The target is ribosomal-protein-alanine acetyltransferase from Fastidiosibacteraceae.

Target sequence: MQYQILPLGENHLPQMMDIEREVFEYPWSASQMKDSILSAHTETWGLFDLNHQLIAFAVISVIFDEAEILNFSVAKSYQHQGFGQKLLAYLMNHLSYKQIEKLFLEVRITNIPAISIYRKYGFEEISIRKNYYRVGDKHEDALVLQATLQIQHSTHYF

Starting minibinder sequence: MKLRLKGWKKLEDRELAEVVQSALGELKEYVASRDDPASRDMKKIAEYGQRKGETADPAEFRRLVEKLIPAIRAFLESQGLPADIEV

The predicted pose of the binder on its target:
């Protein structure tokens, strides 16, 4: 299946919120999502099919030479088909060309499939945040994972 | 909040490191109870600067300060605070 990966803007907010509400028990609000799209220190990226349907998206904080994945979502009907890995690989490559040295994320300690994928992409555990995620009336710990990116250089002739 | 950054370019490397680390601490306190996007970004910037300052020699840290100051100034402007810090 062919796809495109493009930066997202405010006009994509409805599609982002459809996915967010479908996938998460405690989704970001539309206001929180909009604020992240407009923030000077974030990049927002979407994976689309050729009919401009949003399949997956990511919100990334970029502070100097460090980045953090703040939100990473794949639409339910497209899960387990490799689209998350395609978006992740694209983002890690993109960040390596922006001289980003380290990429962080938090993931539920119980999300073994996601952790396995992140380890495949070079992420390592650096700490645990106790009671970080809300699960009904309880909380769940998060693993903080870090990947060290291989800085890439491109030659641009103008 | 008292950031003592106005004349930072004239400070020697060791004094600059002390003044900037103090300023980062003040900024972290200011943003601790705030959740607007700029405050969340400033928290990350301040934490970044503190971590790098712990392991950098003073000359290395001065190079980082050159990147921190514009970010701090932009944050102060976003909060409507005095931002007359040279860049």
């Amino acid at each position: 299946m062919q796809y495109q990966i493009l930066p997202l803007g405010e006009n994509h907010l409805p599609q982002m919120m459809d996915i967010e509400r479908e996938v998460f028990e405690y989704p970001w609000s539309a206001s929180q999502m909009k604020d992240s799209i407009l923030s000077a220190h974030t990049e927002t990226w979407g994976l689309f099919d050729l009919n401009h349907q949003l399949i997956a998206f990511a919100v990334i904080s970029v502070i100097f030479d460090e980045a953090e994945i703040l939100n990473f979502s794949v639409a339910k009907s497209y899960q387990h088909q490799g689209f998350g890995q395609k978006l992740l690989a694209y983002l890690m490559n993109h960040l390596s060309y922006k001289q980003i040295e380290k990429l962080f994320l938090e993931v539920r300690i119980t999300n073994i499939p996601a952790i396995s994928i992140y380890r495949k992409y070079g992420f390592e555990e650096i700490s645990i945040r106790k009671n970080y995620y809300r699960v009904g009336d309880k909380h769940e710990d998060a693993l903080v994972l870090q990947a060290t990116l291989q800085i890439q250089h491109s030659t641009h002739y103008f | 909040m008292k950031l003592r950054l106005k004349g930072w370019k004239k400070l020697e490397d060791r004094e600059l490191a002390e003044v900037v680390q103090s300023a980062l601490g003040e900024l972290k306190e200011y943003v601790a109870s705030r959740d607007d996007p700029a405050s969340r970004d400033m928290k990350k910037i301040a934490e970044y600067g503190q971590r790098k300052g712990e392991t950098a020699d003073p000359a290395e840290f001065r190079r980082l300060v050159e990147k921190l100051i514009p970010a701090i100034r932009a944050f102060l402007e976003s909060q409507g605070l005095p931002a007359d810090i040279e860049v």

All structures and binding effects here are computational predictions, with no experimental measurements behind them.

## Mutant 1

Q: What happens when the binder's tyrosine 48 changes to lysine?

A: The mutant ranks far lower than the starting design. In helix 2, Tyr48 lies against the target's Phe64, Asp65 and Glu66 and hydrogen-bonds to Asp65. Lysine forms a salt bridge with Glu66 but loses Asp65, and the binder shifts. An added charge pair apparently cannot replace the aromatic side chain.

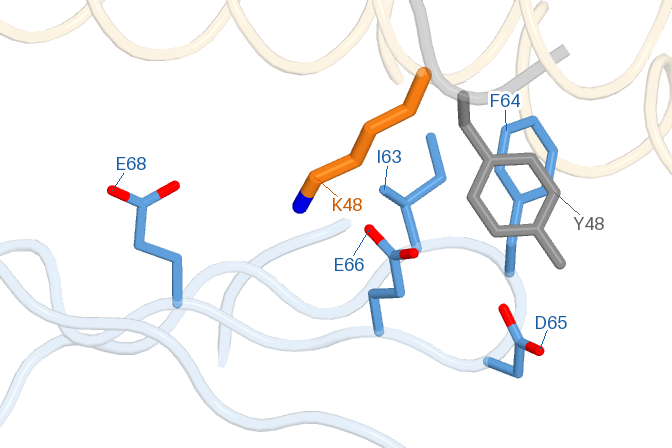
Tyrosine 48 (old side chain, gray) to lysine (new, orange), with target Ile63, Phe64, Asp65, Glu66 and Glu68 in blue. The close-ups each come from a single predicted structure, whose polar contacts are dashed; the text goes by what most predictions agree on, which may be fewer bonds.

## Mutant 2

Q: How does swapping lysine 44 to glutamate in helix 2 affect the binder?

A: Predicted binding is far weaker than the starting design's. Lys44 touches target Ile63 and pairs with Glu68. In a shifted pose, glutamate meets target Ser39 and His41 instead, and binder Asp41 loses its hydrogen bond to Ser39. Negative charge may be a poor match for this acidic surface.

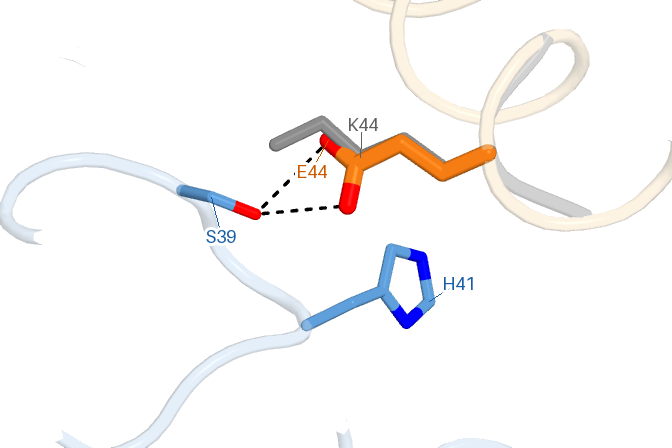
Lysine 44 to glutamate near target Ser39 and His41, with the old binder overlaid on the new pose.

## Mutant 3

Q: What comes of changing the binder's aspartate 41 to asparagine?

A: The ranking is essentially unchanged, and the starting design remains the best design so far. This helix 2 residue stays against target His41, and its hydrogen bond moves from target Ser39 to His41. A neutral polar group seems sufficient in this pose.

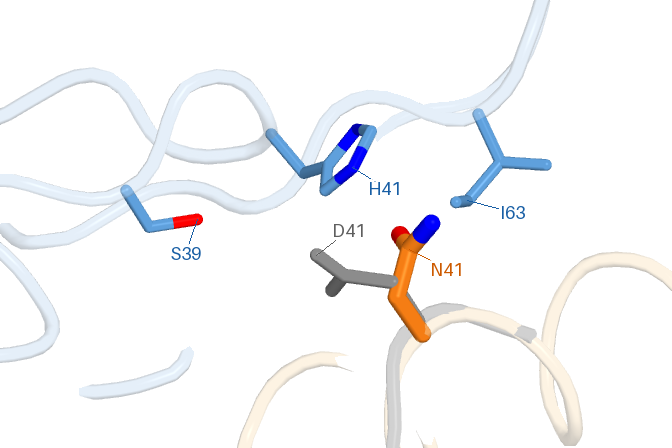
Aspartate 41 to asparagine, with target Ser39, His41 and Ile63.

## Mutant 4

Q: How does the binder fare with arginine 51 to lysine plus leucine 68 to valine?

A: It ranks far lower than the start. Lys51 in helix 2 still pairs with target Glu66, and Val68 in helix 3 still touches target Phe64. However, binder Lys44 loses its salt bridge to target Glu68, and binder Lys52 approaches the similarly charged target Lys102. Neither swap can be blamed individually.

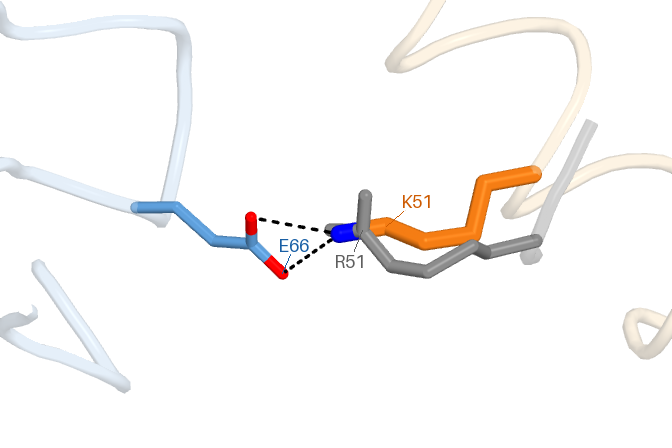
Arginine 51 to lysine, with target Glu66.

## Mutant 5

Q: What if the binder combines lysine 44 to phenylalanine with alanine 59 to glutamate?

A: This mutant ranks higher and becomes the best design so far, carrying both swaps forward. As the pose shifts, position 44 leaves target Ile63 and Glu68, and the ring settles against Asp35, Ser36, Ser39, Thr42 and Leu70. Binder Arg40 gains a salt bridge to target Asp35. Position 59, in helix 3, has no consistent target contact before or after, so the ring's fit is the likelier explanation, though the swaps are not tested separately.

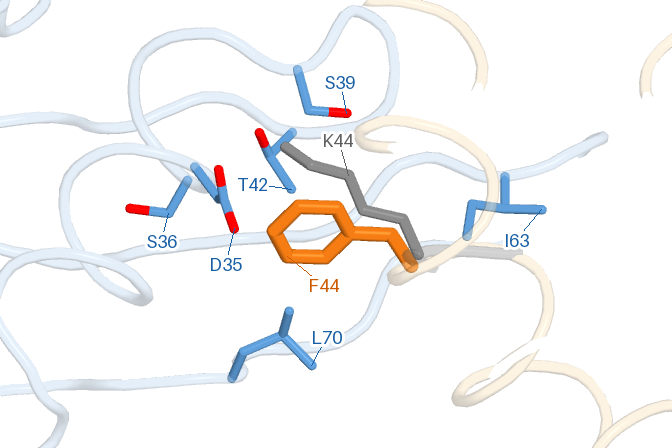
Lysine 44 to phenylalanine among target Asp35, Ser36, Ser39, Thr42, Ile63 and Leu70, with the old binder overlaid on the new pose.

## Mutant 6

Q: What does swapping the binder's lysine 52 to arginine do?

A: Predicted binding is stronger, and the swap joins the best design so far. This helix 2 position keeps its salt bridge to target Glu66 and now touches target Phe104, although it also sits near the positive Lys102. Arginine's broad, flat tip plausibly lets it serve an acid and an aromatic ring at once.

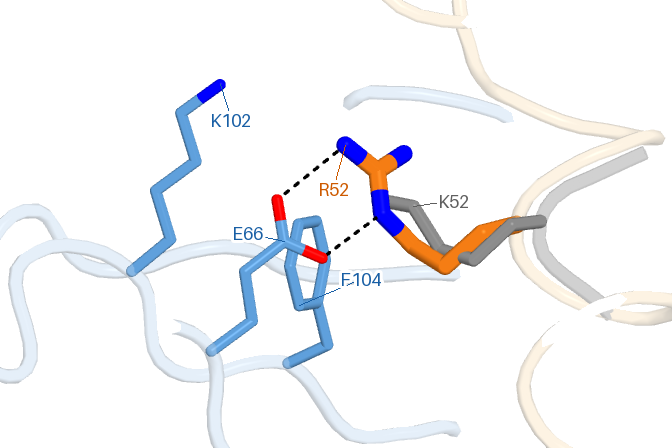
Lysine 52 to arginine, with target Glu66, Lys102 and Phe104.

## Mutant 7

Q: Where does a binder with phenylalanine 44 to lysine and lysine 67 to leucine rank?

A: Far lower than the best design so far. Lys44 returns to target Ile63 and Glu68, the pose shifts, and binder Arg40 lets go of target Asp35. In helix 3, Leu67 still touches target Phe64 but cannot keep lysine's salt bridge to Asp65. Either swap could contribute.

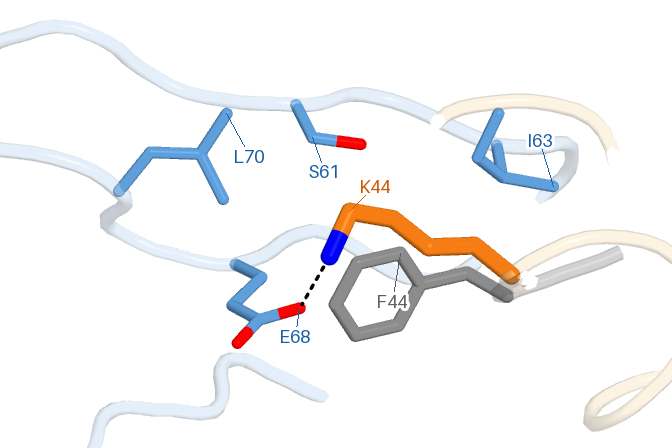
Phenylalanine 44 to lysine near target Ser61, Ile63, Glu68 and Leu70, with the old binder overlaid on the new pose.

## Mutant 8

Q: What follows from changing the binder's lysine 43 to serine and leucine 68 to phenylalanine?

A: Predicted binding is weaker. In helix 2, Ser43 gives up lysine's salt bridge to target Asp35 and finds no lasting replacement. Phe68 meets target Phe64 as leucine does, but binder Tyr48 loses contact with that ring. The missing charge, the added bulk or both may be responsible.

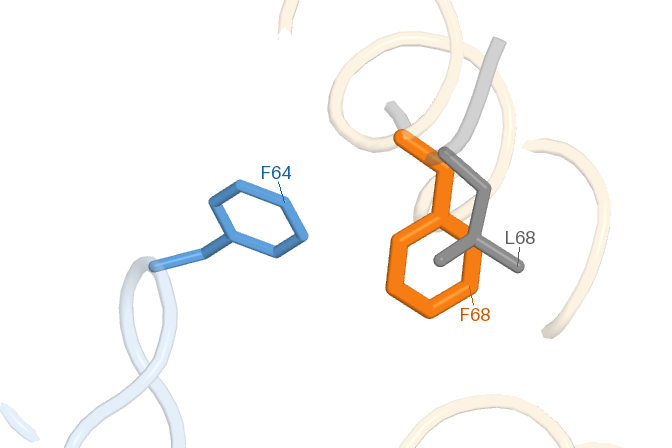
Leucine 68 to phenylalanine, with target Phe64.

## Mutant 9

Q: How does the binder respond to swapping aspartate 41 to leucine?

A: It ranks far lower than the best design so far. Asp41 hydrogen-bonds to target Ser39 and the backbone of Ala40. Leucine's side chain can do neither, and it rests against target His41 and Ile63 in a different pose. Since asparagine is tolerated in the starting design, hydrogen bonding may matter more here than charge.

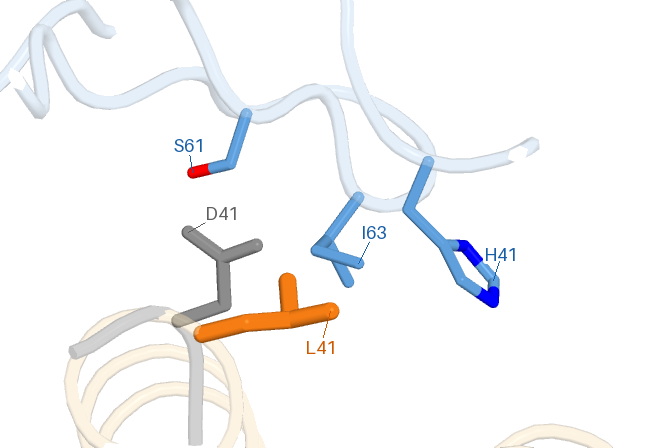
Aspartate 41 to leucine near target His41, Ser61 and Ile63, with the old binder overlaid on the new pose.

## Mutant 10

Q: What is the effect of two binder swaps, arginine 40 to glutamine and arginine 51 to glutamine?

A: The pair makes predicted binding far weaker. Arg40, in helix 2, lies along target Asp35, Leu38 and Ser39, whereas Gln40 has no stable partner. Arg51 pairs with target Glu68 and contacts Arg129, but Gln51 only grazes them. Losing salt bridges at both sites probably hurts, though each swap's share is unknown.

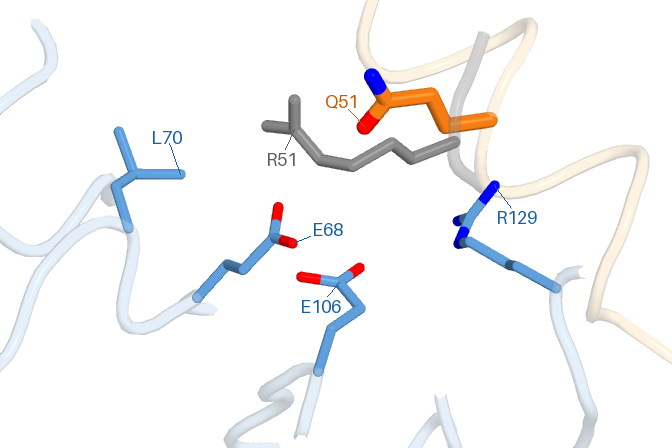
Arginine 51 to glutamine, with target Glu68, Leu70, Glu106 and Arg129.

## Mutant 11

Q: How do lysine 43 to asparagine and phenylalanine 44 to serine affect the binder?

A: The mutant ranks lower. Asn43 loses the salt bridge to target Asp35. Ser44 hydrogen-bonds to target Ser39 and touches His41, but lacks the ring's reach to Thr42 and Leu70. Reduced charge pairing and reduced packing are both plausible causes.

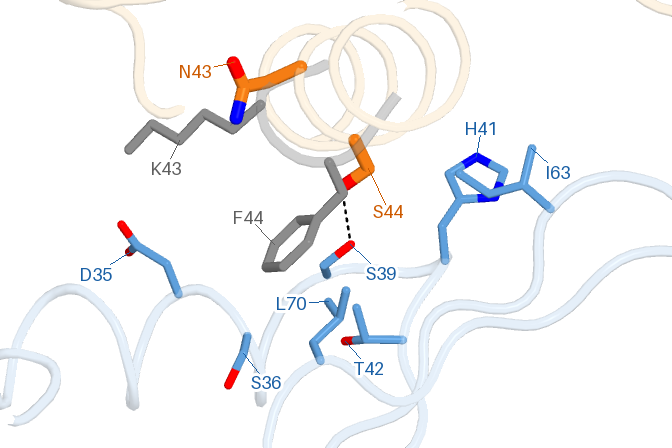
Phenylalanine 44 to serine and lysine 43 to asparagine, with target residues including Asp35, Ser39, His41 and Leu70.

## Mutant 12

Q: What happens with the binder swaps phenylalanine 44 to glutamate and glutamate 54 to aspartate?

A: Predicted binding is far weaker than for the best design so far. Asp54, in helix 2, preserves the salt bridge to target Arg129. Glu44 trades the ring's broad contact for target Ser39 and His41, while binder Arg40 separates from target Asp35. The resemblance to mutant 2 suggests that acid at 44 is unfavorable, without ruling out a cost from Asp54.

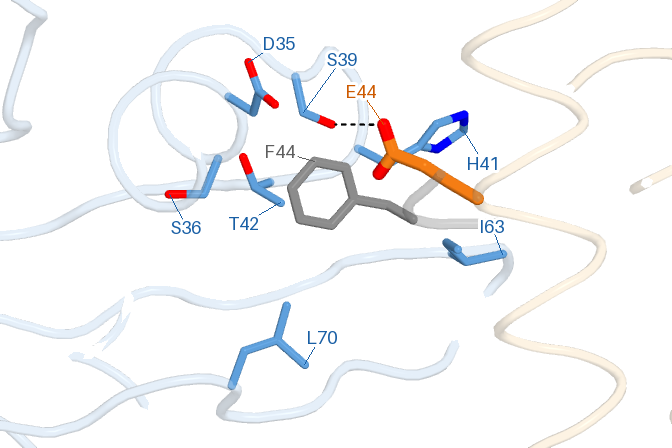
Phenylalanine 44 to glutamate, with target residues including Asp35, Ser39, His41 and Leu70.

## Mutant 13

Q: What results from swapping leucine 64 to aspartate in the binder's helix 3?

A: The design ranks far lower. Both side chains touch target Phe64, but the mutant docks differently. Leucine offers that ring a nonpolar surface, whereas aspartate is costly to remove from water, which may explain the rearrangement.

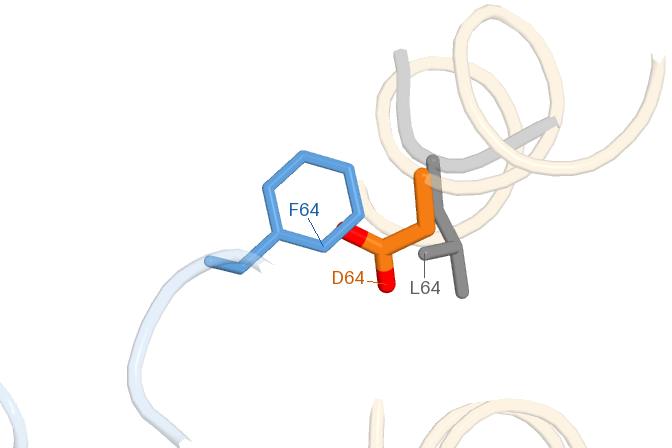
Leucine 64 to aspartate beside target Phe64, with the old binder overlaid on the new pose.

## Mutant 14

Q: How does a binder with arginine 40 to lysine compare with the best design so far?

A: Its predicted binding is weaker. Lysine keeps the salt bridge to target Asp35 but not the contacts with Leu38 and Ser39, and binder Lys43 stops pairing with that same aspartate. Arginine's shape seems to count alongside its charge.

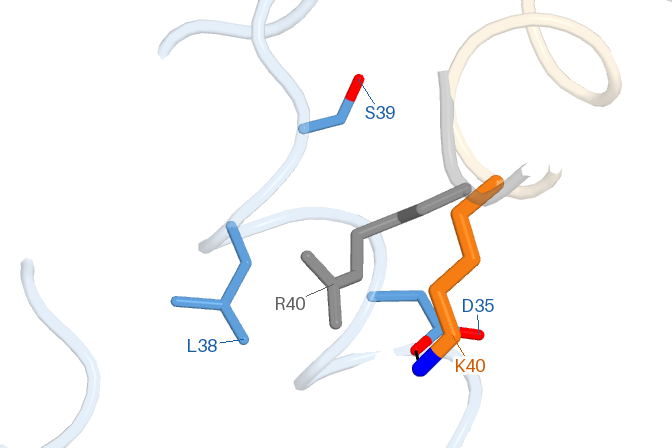
Arginine 40 to lysine, with target Asp35, Leu38 and Ser39.

## Mutant 15

Q: What if the binder carries arginine 40 to lysine together with leucine 64 to glutamate?

A: It ranks far lower than the best design so far. The binder adopts another pose, with Lys40 touching target Leu70 and pairing with Glu106, while binder Glu64 stays against target Phe64. The drop exceeds that from Lys40 alone, suggesting again that an acid suits position 64 poorly.

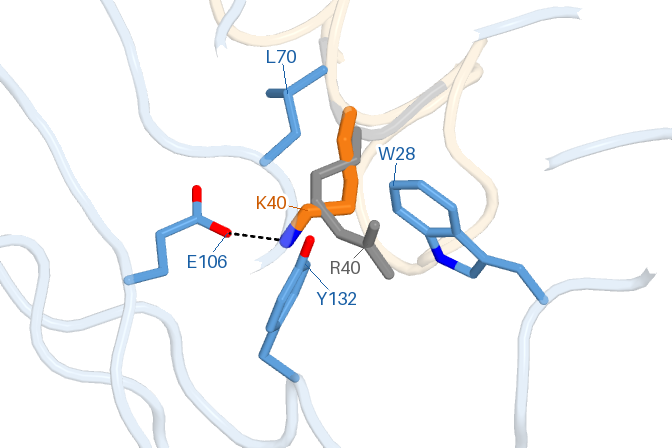
Arginine 40 to lysine near target Trp28, Leu70, Glu106 and Tyr132, with the old binder overlaid on the new pose.

## What the predictions favor

The best design overall is mutant 6, which ranks far higher than the start. It carries lysine 44 to phenylalanine, lysine 52 to arginine and alanine 59 to glutamate.

Final sequence: MKLRLKGWKKLEDRELAEVVQSALGELKEYVASRDDPASRDMKFIAEYGQRRGETADPEEFRRLVEKLIPAIRAFLESQGLPADIEV

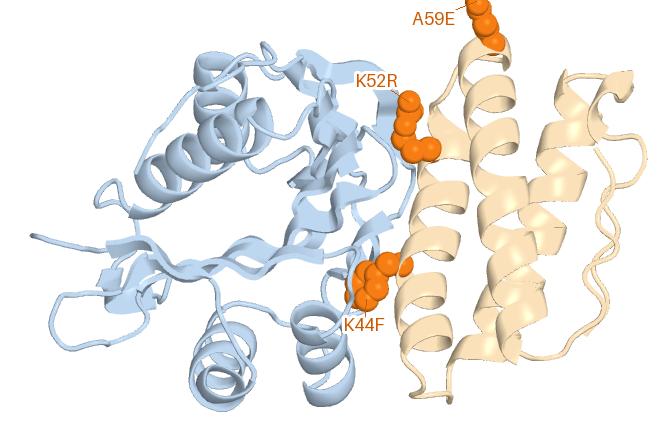
The final complex, with the target pale blue, the binder pale orange and the side chains that differ from the start as orange spheres.

Helix 2 carries most of the modelled interface. The predictions favor phenylalanine at 44, spanning target Asp35 to Leu70 across the surface, tyrosine at 48 beside target Ile63, Phe64 and Glu66, and a small hydrogen-bonding residue at 41. Around these, they favor positive side chains facing the target's acids: binder Arg40 and Lys43 at Asp35, Arg51 at Glu68 and Arg52 at Glu66. Arginine outranks lysine at both 40 and 52.

On helix 3, the favored design places Leu64, Lys67 and Leu68 around target Phe64, with the lysine also reaching target Asp65.

The predictions argue against acids at binder positions 44 and 64, leucine at 41 and lysine at 48. Removing positive charges at 40, 43, 51 or 67 also looks unfavorable, though that evidence comes only from paired swaps.